Editing a nanobody against a bacterial partition protein

The target was a bacterial partition protein: MIAFESKAVINPTAFKEVLLVGGVESATIRVADKGLVLVLRIAGEDRILGQYRGGPRYFRSLDGAVSLLIQHGIYQLEADVKGWKPKTLTKKGGELLSGISIEP

The starting nanobody, numbered sequentially rather than by an antibody scheme: EVQLVESGGGLVQPGGSLTLSCAASGFTFSRRVMAWYRQAPGKKRELVAGILPFGDTRYDDSVKGRFTISRDNAKNSVYLQMNSLRAEDTAVYYCARIFYGLRGGSDIVWGQGTLVTVSS

Modelled complex:
């Protein structure tokens, strides 16, 4: 656990309660050393989505992180992908220019 | 236009039951967070129960075990089954749709409300 240990982790139960009162101001997917994390702006502060057992929840893919947001009714998000290596930018996926739109 | 229309309120004795209904139109119902709120006279509007797009539910502690929220996506409707009603449940009940939009958090649309009175 690196730069995100200093931020409050929000457990899944509290997250769902915040959702029901319209309290998520933004959702951002960010790259961390163990994978992707979800950063939620709540009451003016950044919180990292956690696990029921404690600590941050890590995702292995953008699709996994986005799927969770969709399951919770969030269809607008940001992503800070500095340091993420998507499959389409590897030798197996060829060299693609950044900024290629996959979805409209 | 987005519309939420509540029905099913009325006068009921303590220990009784009511089912509230909320008919929704003007948006993609199945992909939205839906909730019931209530407001007693002189009090702020408070969350009673909510249901996420794929069926997860949450309840205020004061109604757990007595109230059940459900949705019927085919009928674009949300329901609140209220059992074991108490005088403190007296309030105007509002259906709400919560949409997490492009910027600045959420947009909440309210229905007109339906009055529930619990009195002997």
């Amino acid at each position: 656990m690196i730069a995100f240990e200093s931020k409050a982790v929000i457990n899944p139960t509290a997250f769902k309660e915040v959702l029901l009162v319209g309290g998520v101001e933004s959702a951002t997917i960010r790259v961390a050393d163990k994978g992707l994390v979800l950063v939620l702006r709540i009451a003016g502060e950044d919180r990292i989505l956690g696990q029921y057992r404690g600590g941050p929840r890590y995702f292995r893919s953008l699709d996994g992180a986005v799927s969770l947001l969709i399951q919770h009714g969030i269809y607008q998000l940001e992503a800070d992908v500095k340091g993420w290596k998507p499959k389409t930018l590897t030798k197996k996926g060829g060299e693609l220019l950044s900024g290629i739109s996959i979805e409209p | 236009e987005v519309q939420l229309v509540e029905s099913g309120g009325g006068l009921v004795q303590p220990g009784g039951s009511l089912t509230l209904s909320c008919a929704a139109s003007g948006f993609t119902f199945s992909r939205r967070v839906m909730a019931w709120y209530r407001q007693a006279p002189g009090k702020k509007r408070e969350l009673v129960a909510g249901i996420l797009p794929f069926g997860d539910t949450r309840y205020d502690d004061s109604v757990k075990g007595r109230f059940t929220i459900s949705r019927d996506n085919a009928k674009n409707s949300v329901y609140l089954q209220m059992n074991s009603l108490r005088a403190e449940d007296t309030a105007v009940y509002y259906c709400a749709r919560i949409f997490y939009g492009l910027r600045g958090g959420s947009d909440i649309v309210w229905g007109q409300g339906t009055l529930v009175t619990v009195s002997s």

Nothing was measured in a lab; every structure and every effect was a computed prediction.

Step 1 put methionine in place of Pro53 and lysine in place of Arg58, both in the binder's CDR2. Computationally, this binder bound far less favorably than the parent sequence, the best design so far. Pro53 had rested against target His72 and Gly73, and Arg58 against target Lys16 and Leu20. The variant could not be placed reliably, so its contacts offered no explanation.

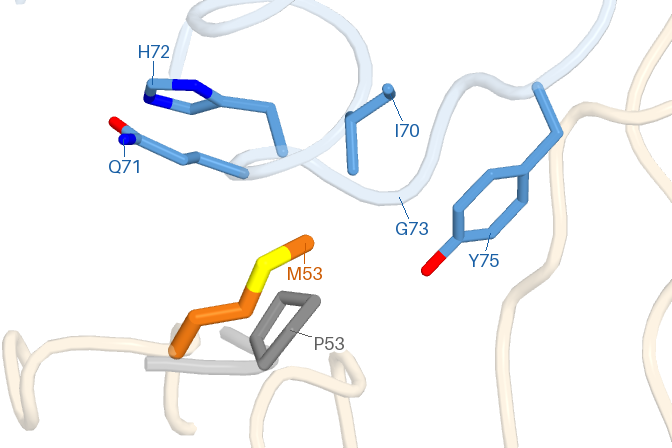
Methionine in place of Pro53 near target Ile70 to Gly73 and Tyr75, with the old side chain gray, the new one orange and target residues blue. Each close-up shows one of several predicted models, with close polar atoms joined by dashes; the text counts only contacts that most of the models share.

Step 2 put serine in place of Tyr100 in CDR3. Taken on its own, the edit appeared to disfavor predicted binding. Tyrosine had hydrogen-bonded to the target backbone at Leu19, Gly22 and Gly23 while touching Val24 and Ile74. Serine bonded to the backbone of target Val24 and still touched Ile74, but was probably too short to replace the ring and its distant hydroxyl.

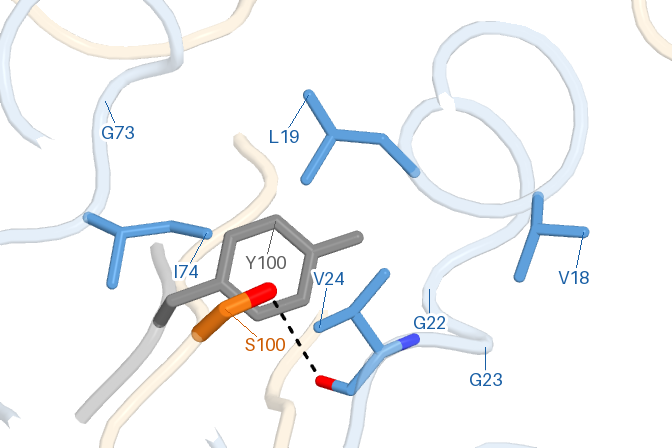
Serine in place of Tyr100, near target Leu19, Gly22, Gly23, Val24 and Ile74.

Step 3 combined leucine in place of Gly50 and tyrosine in place of Pro53, in CDR2, with tryptophan in place of Tyr100. On a quick pass, the set seemed to hurt predicted binding badly. No dependable complex emerged. Gly50 had only grazed target Leu20, and every edit added bulk, so crowding was plausible but could not be traced to one position.

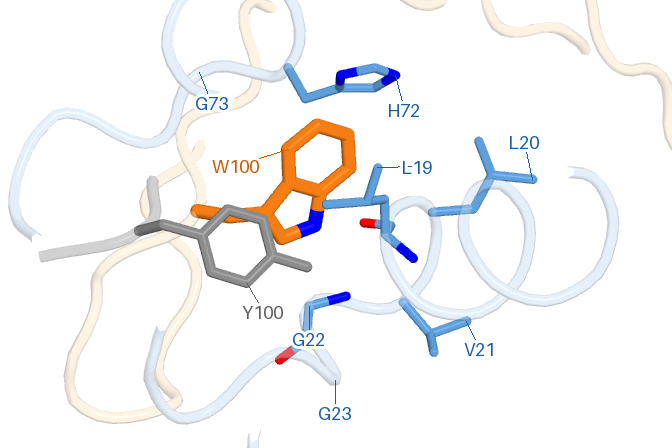
Tryptophan in place of Tyr100, near target Leu19 to Gly23, His72 and Gly73.

Step 4 put histidine in place of Val33 in CDR1. Computationally, this binder compared very unfavorably with the parent sequence. Valine had lain against target Leu20, and the variant had no clear binding position. A rigid, polar ring may have fitted poorly there.

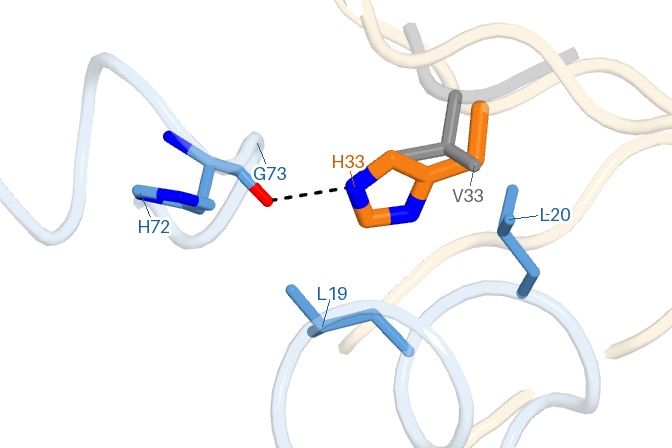
Histidine in place of Val33, near target Leu19, Leu20, His72 and Gly73.

Step 5 put glutamate in place of Arg31 in CDR1. By itself, the edit appeared binding-neutral in the prediction. Glutamate still leaned on target Tyr75 but lost the backbone hydrogen bond to it. Binder Leu102 gained a backbone bond to target Gln76, while binder Tyr100 lost its bond to target Gly23. Positive charge at position 31 seemed dispensable, though the edit was not kept.

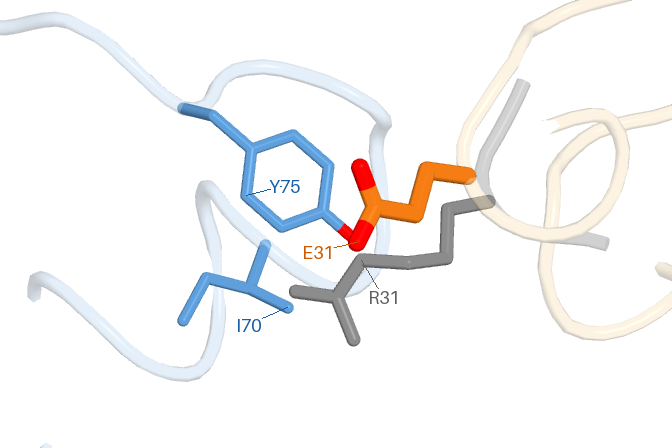
Glutamate in place of Arg31, near target Ile70 and Tyr75.

Step 6 paired glutamate in place of Arg58 with alanine in place of Ser106 in CDR3. At first look, the pair seemed to hurt modelled binding severely. Arg58 had met target Lys16 and Leu20, and Ser106 had hydrogen-bonded to the backbone of target Gly22. The new complex was too uncertain to interpret.

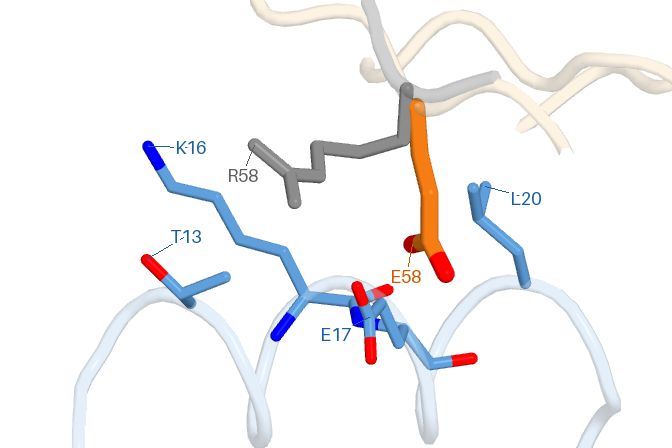
Glutamate in place of Arg58, overlaid on the parent pose near target Thr13, Lys16, Glu17 and Leu20.

Step 7 paired tyrosine in place of Arg58 with alanine in place of Ser106. Computationally, this binder bound more favorably than the parent sequence and replaced it. Tyrosine spread across target Thr13, Lys16, Glu17 and Leu20, alanine stayed against target Gly22, and the backbone of binder Thr57 gained a hydrogen bond to target Lys16. Steps 6 and 7 differed only at position 58, suggesting that this helix face suited an aromatic ring far better than a negative charge near target Glu17. Alanine's own effect remained unknown.

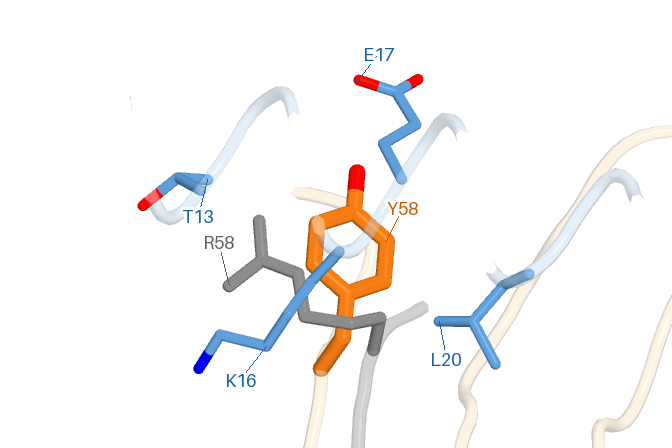
Tyrosine in place of Arg58, near target Thr13, Lys16, Glu17 and Leu20.

Step 8 put glutamine in place of Leu52 and tyrosine in place of Thr57, both in CDR2. Taken together, they appeared to strongly disfavor predicted binding. Leucine had touched target Lys16, Leu19 and His72, whereas glutamine reached only His72. Position 57 lost its backbone bond to target Lys16, and binder Tyr58 parted from target Thr13 and Lys16. Either edit could have loosened the loop's hold on the helix.

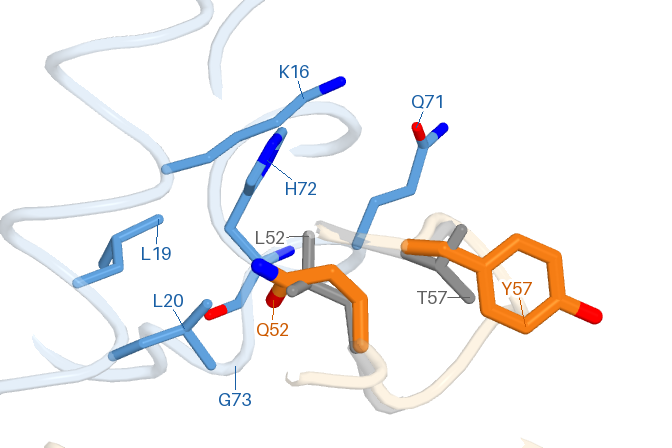
Glutamine in place of Leu52 and tyrosine in place of Thr57, with target Lys16, Leu19, Leu20 and His72.

Step 9 brought asparagine in place of Val33, tryptophan in place of Asp56 in CDR2, and phenylalanine in place of Ile108 in CDR3. On a quick pass, the set seemed neutral for predicted binding, and it was not kept. Asparagine traded contact with target Leu20 for a hydrogen bond to the His72 backbone. Tryptophan lay against target Lys16 without aspartate's salt bridge, and phenylalanine made fuller contact with target Val21 and Gly22. Gains and losses may have cancelled.

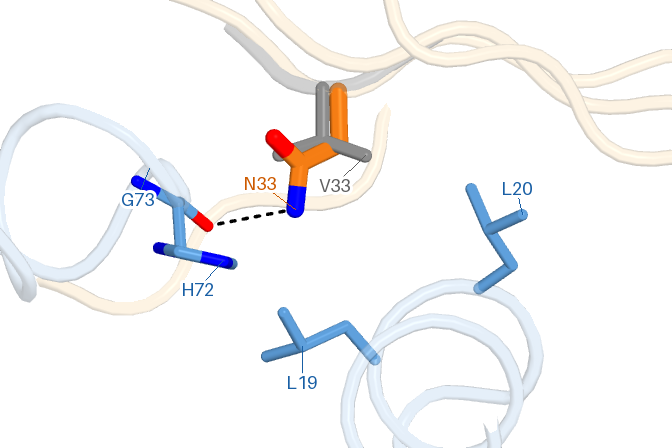
Asparagine in place of Val33, near target Leu19, Leu20, His72 and Gly73.

Step 10 brought isoleucine in place of Val33, phenylalanine in place of Leu52, and glycine in place of Phe54 in CDR2. Computationally, this binder compared favorably with the parent sequence, and all three edits were carried forward. Isoleucine met target His72 and Gly73 instead of Leu20, which phenylalanine picked up while retaining leucine's contacts. Glycine gave up packing against target Ile70 and Gln71 for a backbone-to-backbone hydrogen bond with Gln71. The edits may have complemented one another, but none was tested alone.

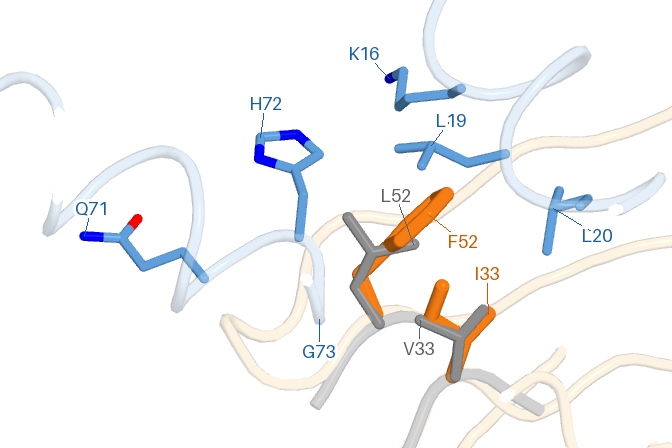
Phenylalanine in place of Leu52 and isoleucine in place of Val33, near target Lys16, Leu19, Leu20, His72 and Gly73.

Step 11 put leucine in place of Arg31. Taken on its own, the edit appeared to favor predicted binding, and it joined the parent sequence. Leucine preserved both the packing and the backbone hydrogen bond with target Tyr75, whose ring plausibly suited a nonpolar neighbor. Elsewhere, binder Leu47 and Leu102 gained contact with target Val21 and Gln76 respectively, and binder Tyr100 bonded to the backbone of target Val18.

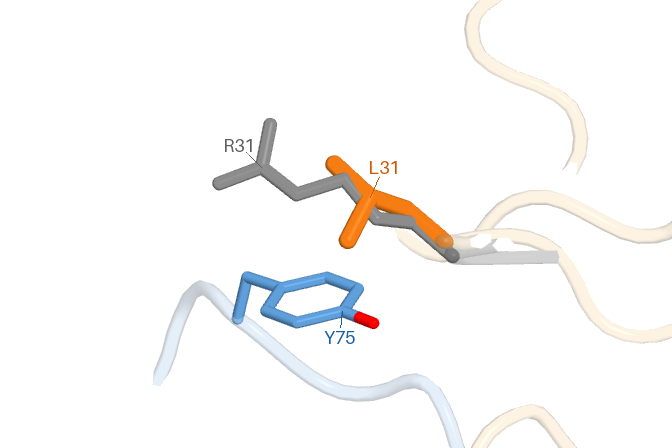
Leucine in place of Arg31, beside target Tyr75.

Step 12 put glutamate in place of Gly104 in CDR3. At first look, it seemed to hurt modelled binding greatly. Glycine's backbone had hydrogen-bonded to that of target Glu25, but glutamate made no lasting contact, and binder Ile98 lost target Leu20. The loop may have needed glycine's flexibility, or the new charge may have been repelled by target Glu25.

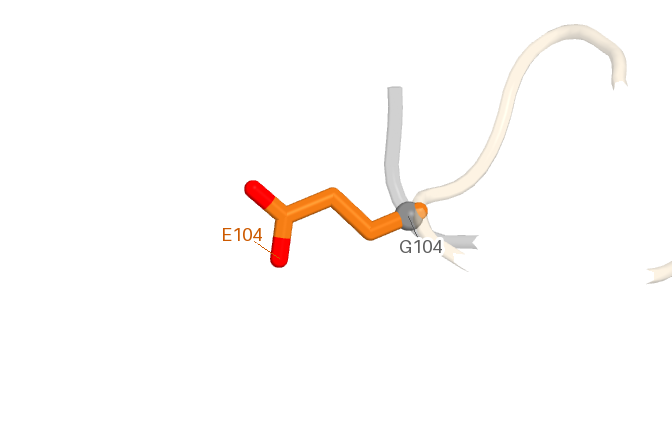
Glutamate in place of Gly104, with the old binder overlaid on the new pose and no target residue close enough to draw.

Step 13 put tyrosine in place of Phe99 in CDR3. Computationally, this binder bound comparably to the parent sequence, which was retained. A glancing contact with target Gln76 became a hydrogen bond, while binder Tyr100 lost its bond to target Val18. A new hydrogen bond need not bring a net gain, partly because polar groups give up water to form it.

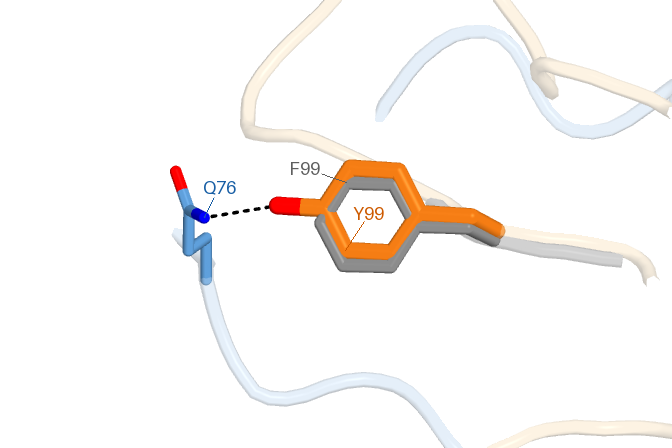
Tyrosine in place of Phe99, beside target Gln76.

Step 14 put tyrosine in place of Leu31 and serine in place of Asp56. As a pair, they appeared to disfavor predicted binding sharply. Position 31 lost target Tyr75, and position 56 lost its salt bridge to target Lys16 and hydrogen bond to His72. The binder shifted, leaving serine just brushing target Leu89. Neither edit could be blamed separately.

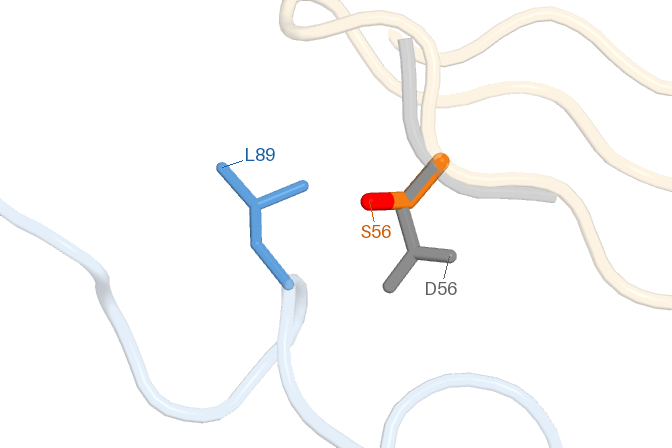
Serine in place of Asp56 near target Leu89, with the old binder overlaid on the new pose.

Step 15 put asparagine in place of Gly54 and threonine in place of Tyr100. On a quick pass, these seemed to hurt predicted binding badly. Asparagine touched target Gln71 without glycine's backbone bond. Threonine touched target Val24 and Ile74 but made none of tyrosine's hydrogen bonds. This echoed step 2, although position 54 may have shared responsibility.

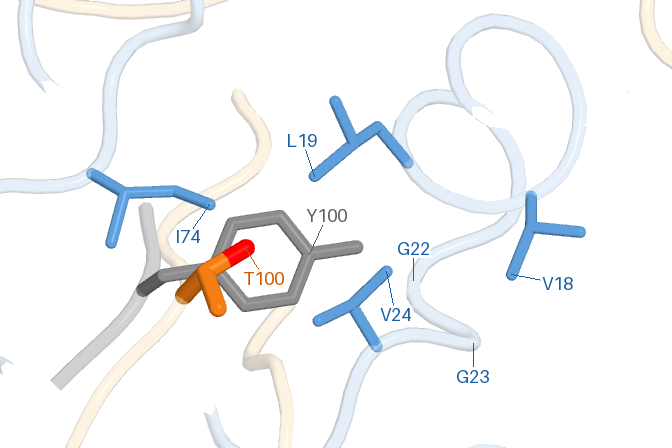
Threonine in place of Tyr100, near target Val18, Leu19, Gly22 to Val24 and Ile74.

Step 16 combined tryptophan in place of Met34 in CDR1, threonine in place of Gly54, and tyrosine in place of Thr57. Computationally, this binder bound far less favorably than the parent sequence. Met34 had scarcely reached target Leu20, while Gly54 and Thr57 had made backbone bonds to target Gln71 and Lys16 respectively. Without a trustworthy structure, the cause stayed open.

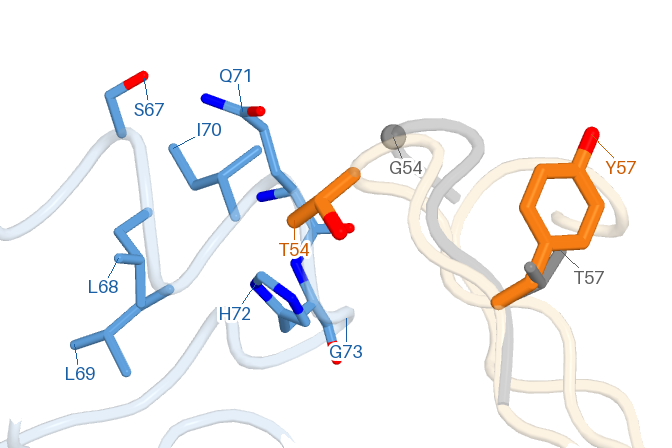
Threonine in place of Gly54 and tyrosine in place of Thr57, overlaid on the parent pose with target Ser67 to Gly73.

Step 17 put lysine in place of both Leu31 and Asp56. Taken together, the edits appeared to strongly disfavor modelled binding. The binder found no convincing placement. Leucine had lain on target Tyr75 and aspartate had paired with target Lys16, so repulsion between lysines was a reasonable but untested explanation.

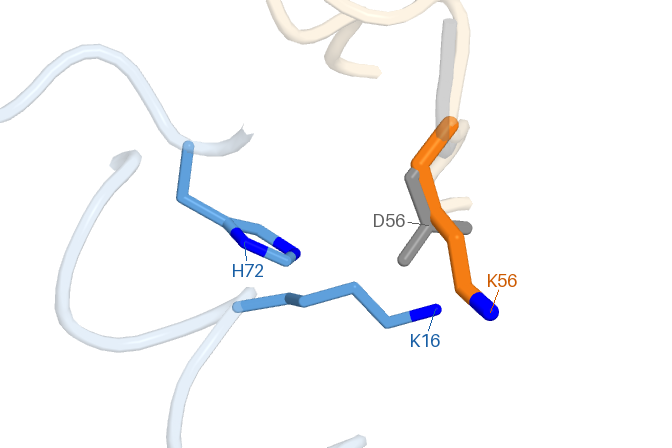
Lysine in place of Asp56, overlaid on the parent pose near target Lys16 and His72.

Step 18 combined leucine in place of Met34, glutamine in place of Phe52, and threonine in place of Gly101 in CDR3. At first look, the set seemed to hurt predicted binding severely. Positions 34 and 101 remained marginal contacts, but glutamine lost target Lys16, Leu19 and Leu20, keeping only His72. As in step 8, this suggested a need for hydrophobic bulk at position 52, though glutamine was never tried alone.

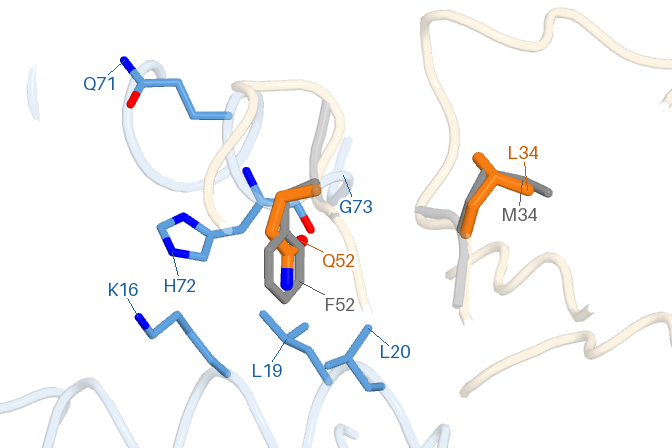
Glutamine in place of Phe52 and leucine in place of Met34, with target Lys16, Leu19, Leu20 and His72.

The best design came from step 11 and carried Leu31, Ile33, Phe52, Gly54, Tyr58 and Ala106. It had a confidently modelled interface and was predicted to bind far better than the start.

Its sequence: EVQLVESGGGLVQPGGSLTLSCAASGFTFSLRIMAWYRQAPGKKRELVAGIFPGGDTYYDDSVKGRFTISRDNAKNSVYLQMNSLRAEDTAVYYCARIFYGLRGGADIVWGQGTLVTVSS

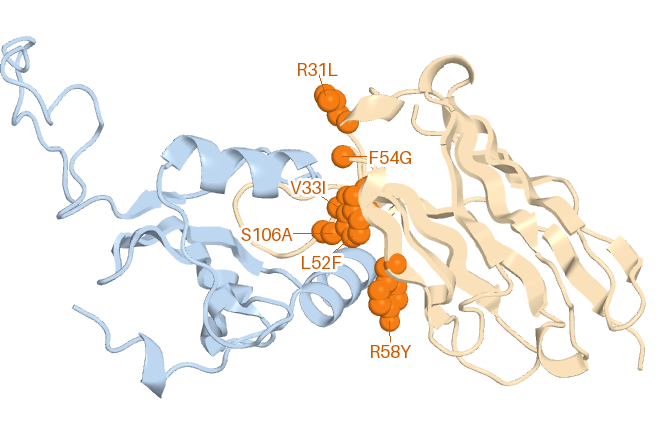
The whole final complex, with the target pale blue, the binder pale orange and side chains that differ from the start as orange spheres.

Overall, the predictions favored a binder that covered the target helix around Lys16 and Leu20 with nonpolar and aromatic side chains, notably its own Phe52 and Tyr58, supported by Leu47 and Ile98. They favored binder Tyr100 for reaching the target backbone at that helix's end, where framework Tyr37 also bonded. On the neighboring target loop from His72 to Tyr75, the best design used the aliphatic binder residues Leu31, Ile33 and Pro53. Binder Gly54, Thr57, Gly104 and Ala106 supplied backbone hydrogen bonds, while binder Asp56 and Arg103 formed salt bridges with target Lys16 and Glu78, the former apparently replaceable in one combination.

On the binder, the predictions argued most directly against histidine at 33, serine at 100 and glutamate at 104. From combined edits, and so less certainly, they also discouraged glutamine at 52, larger residues at 53, serine or lysine at 56, tyrosine at 57, glutamate at 58 and threonine at 100.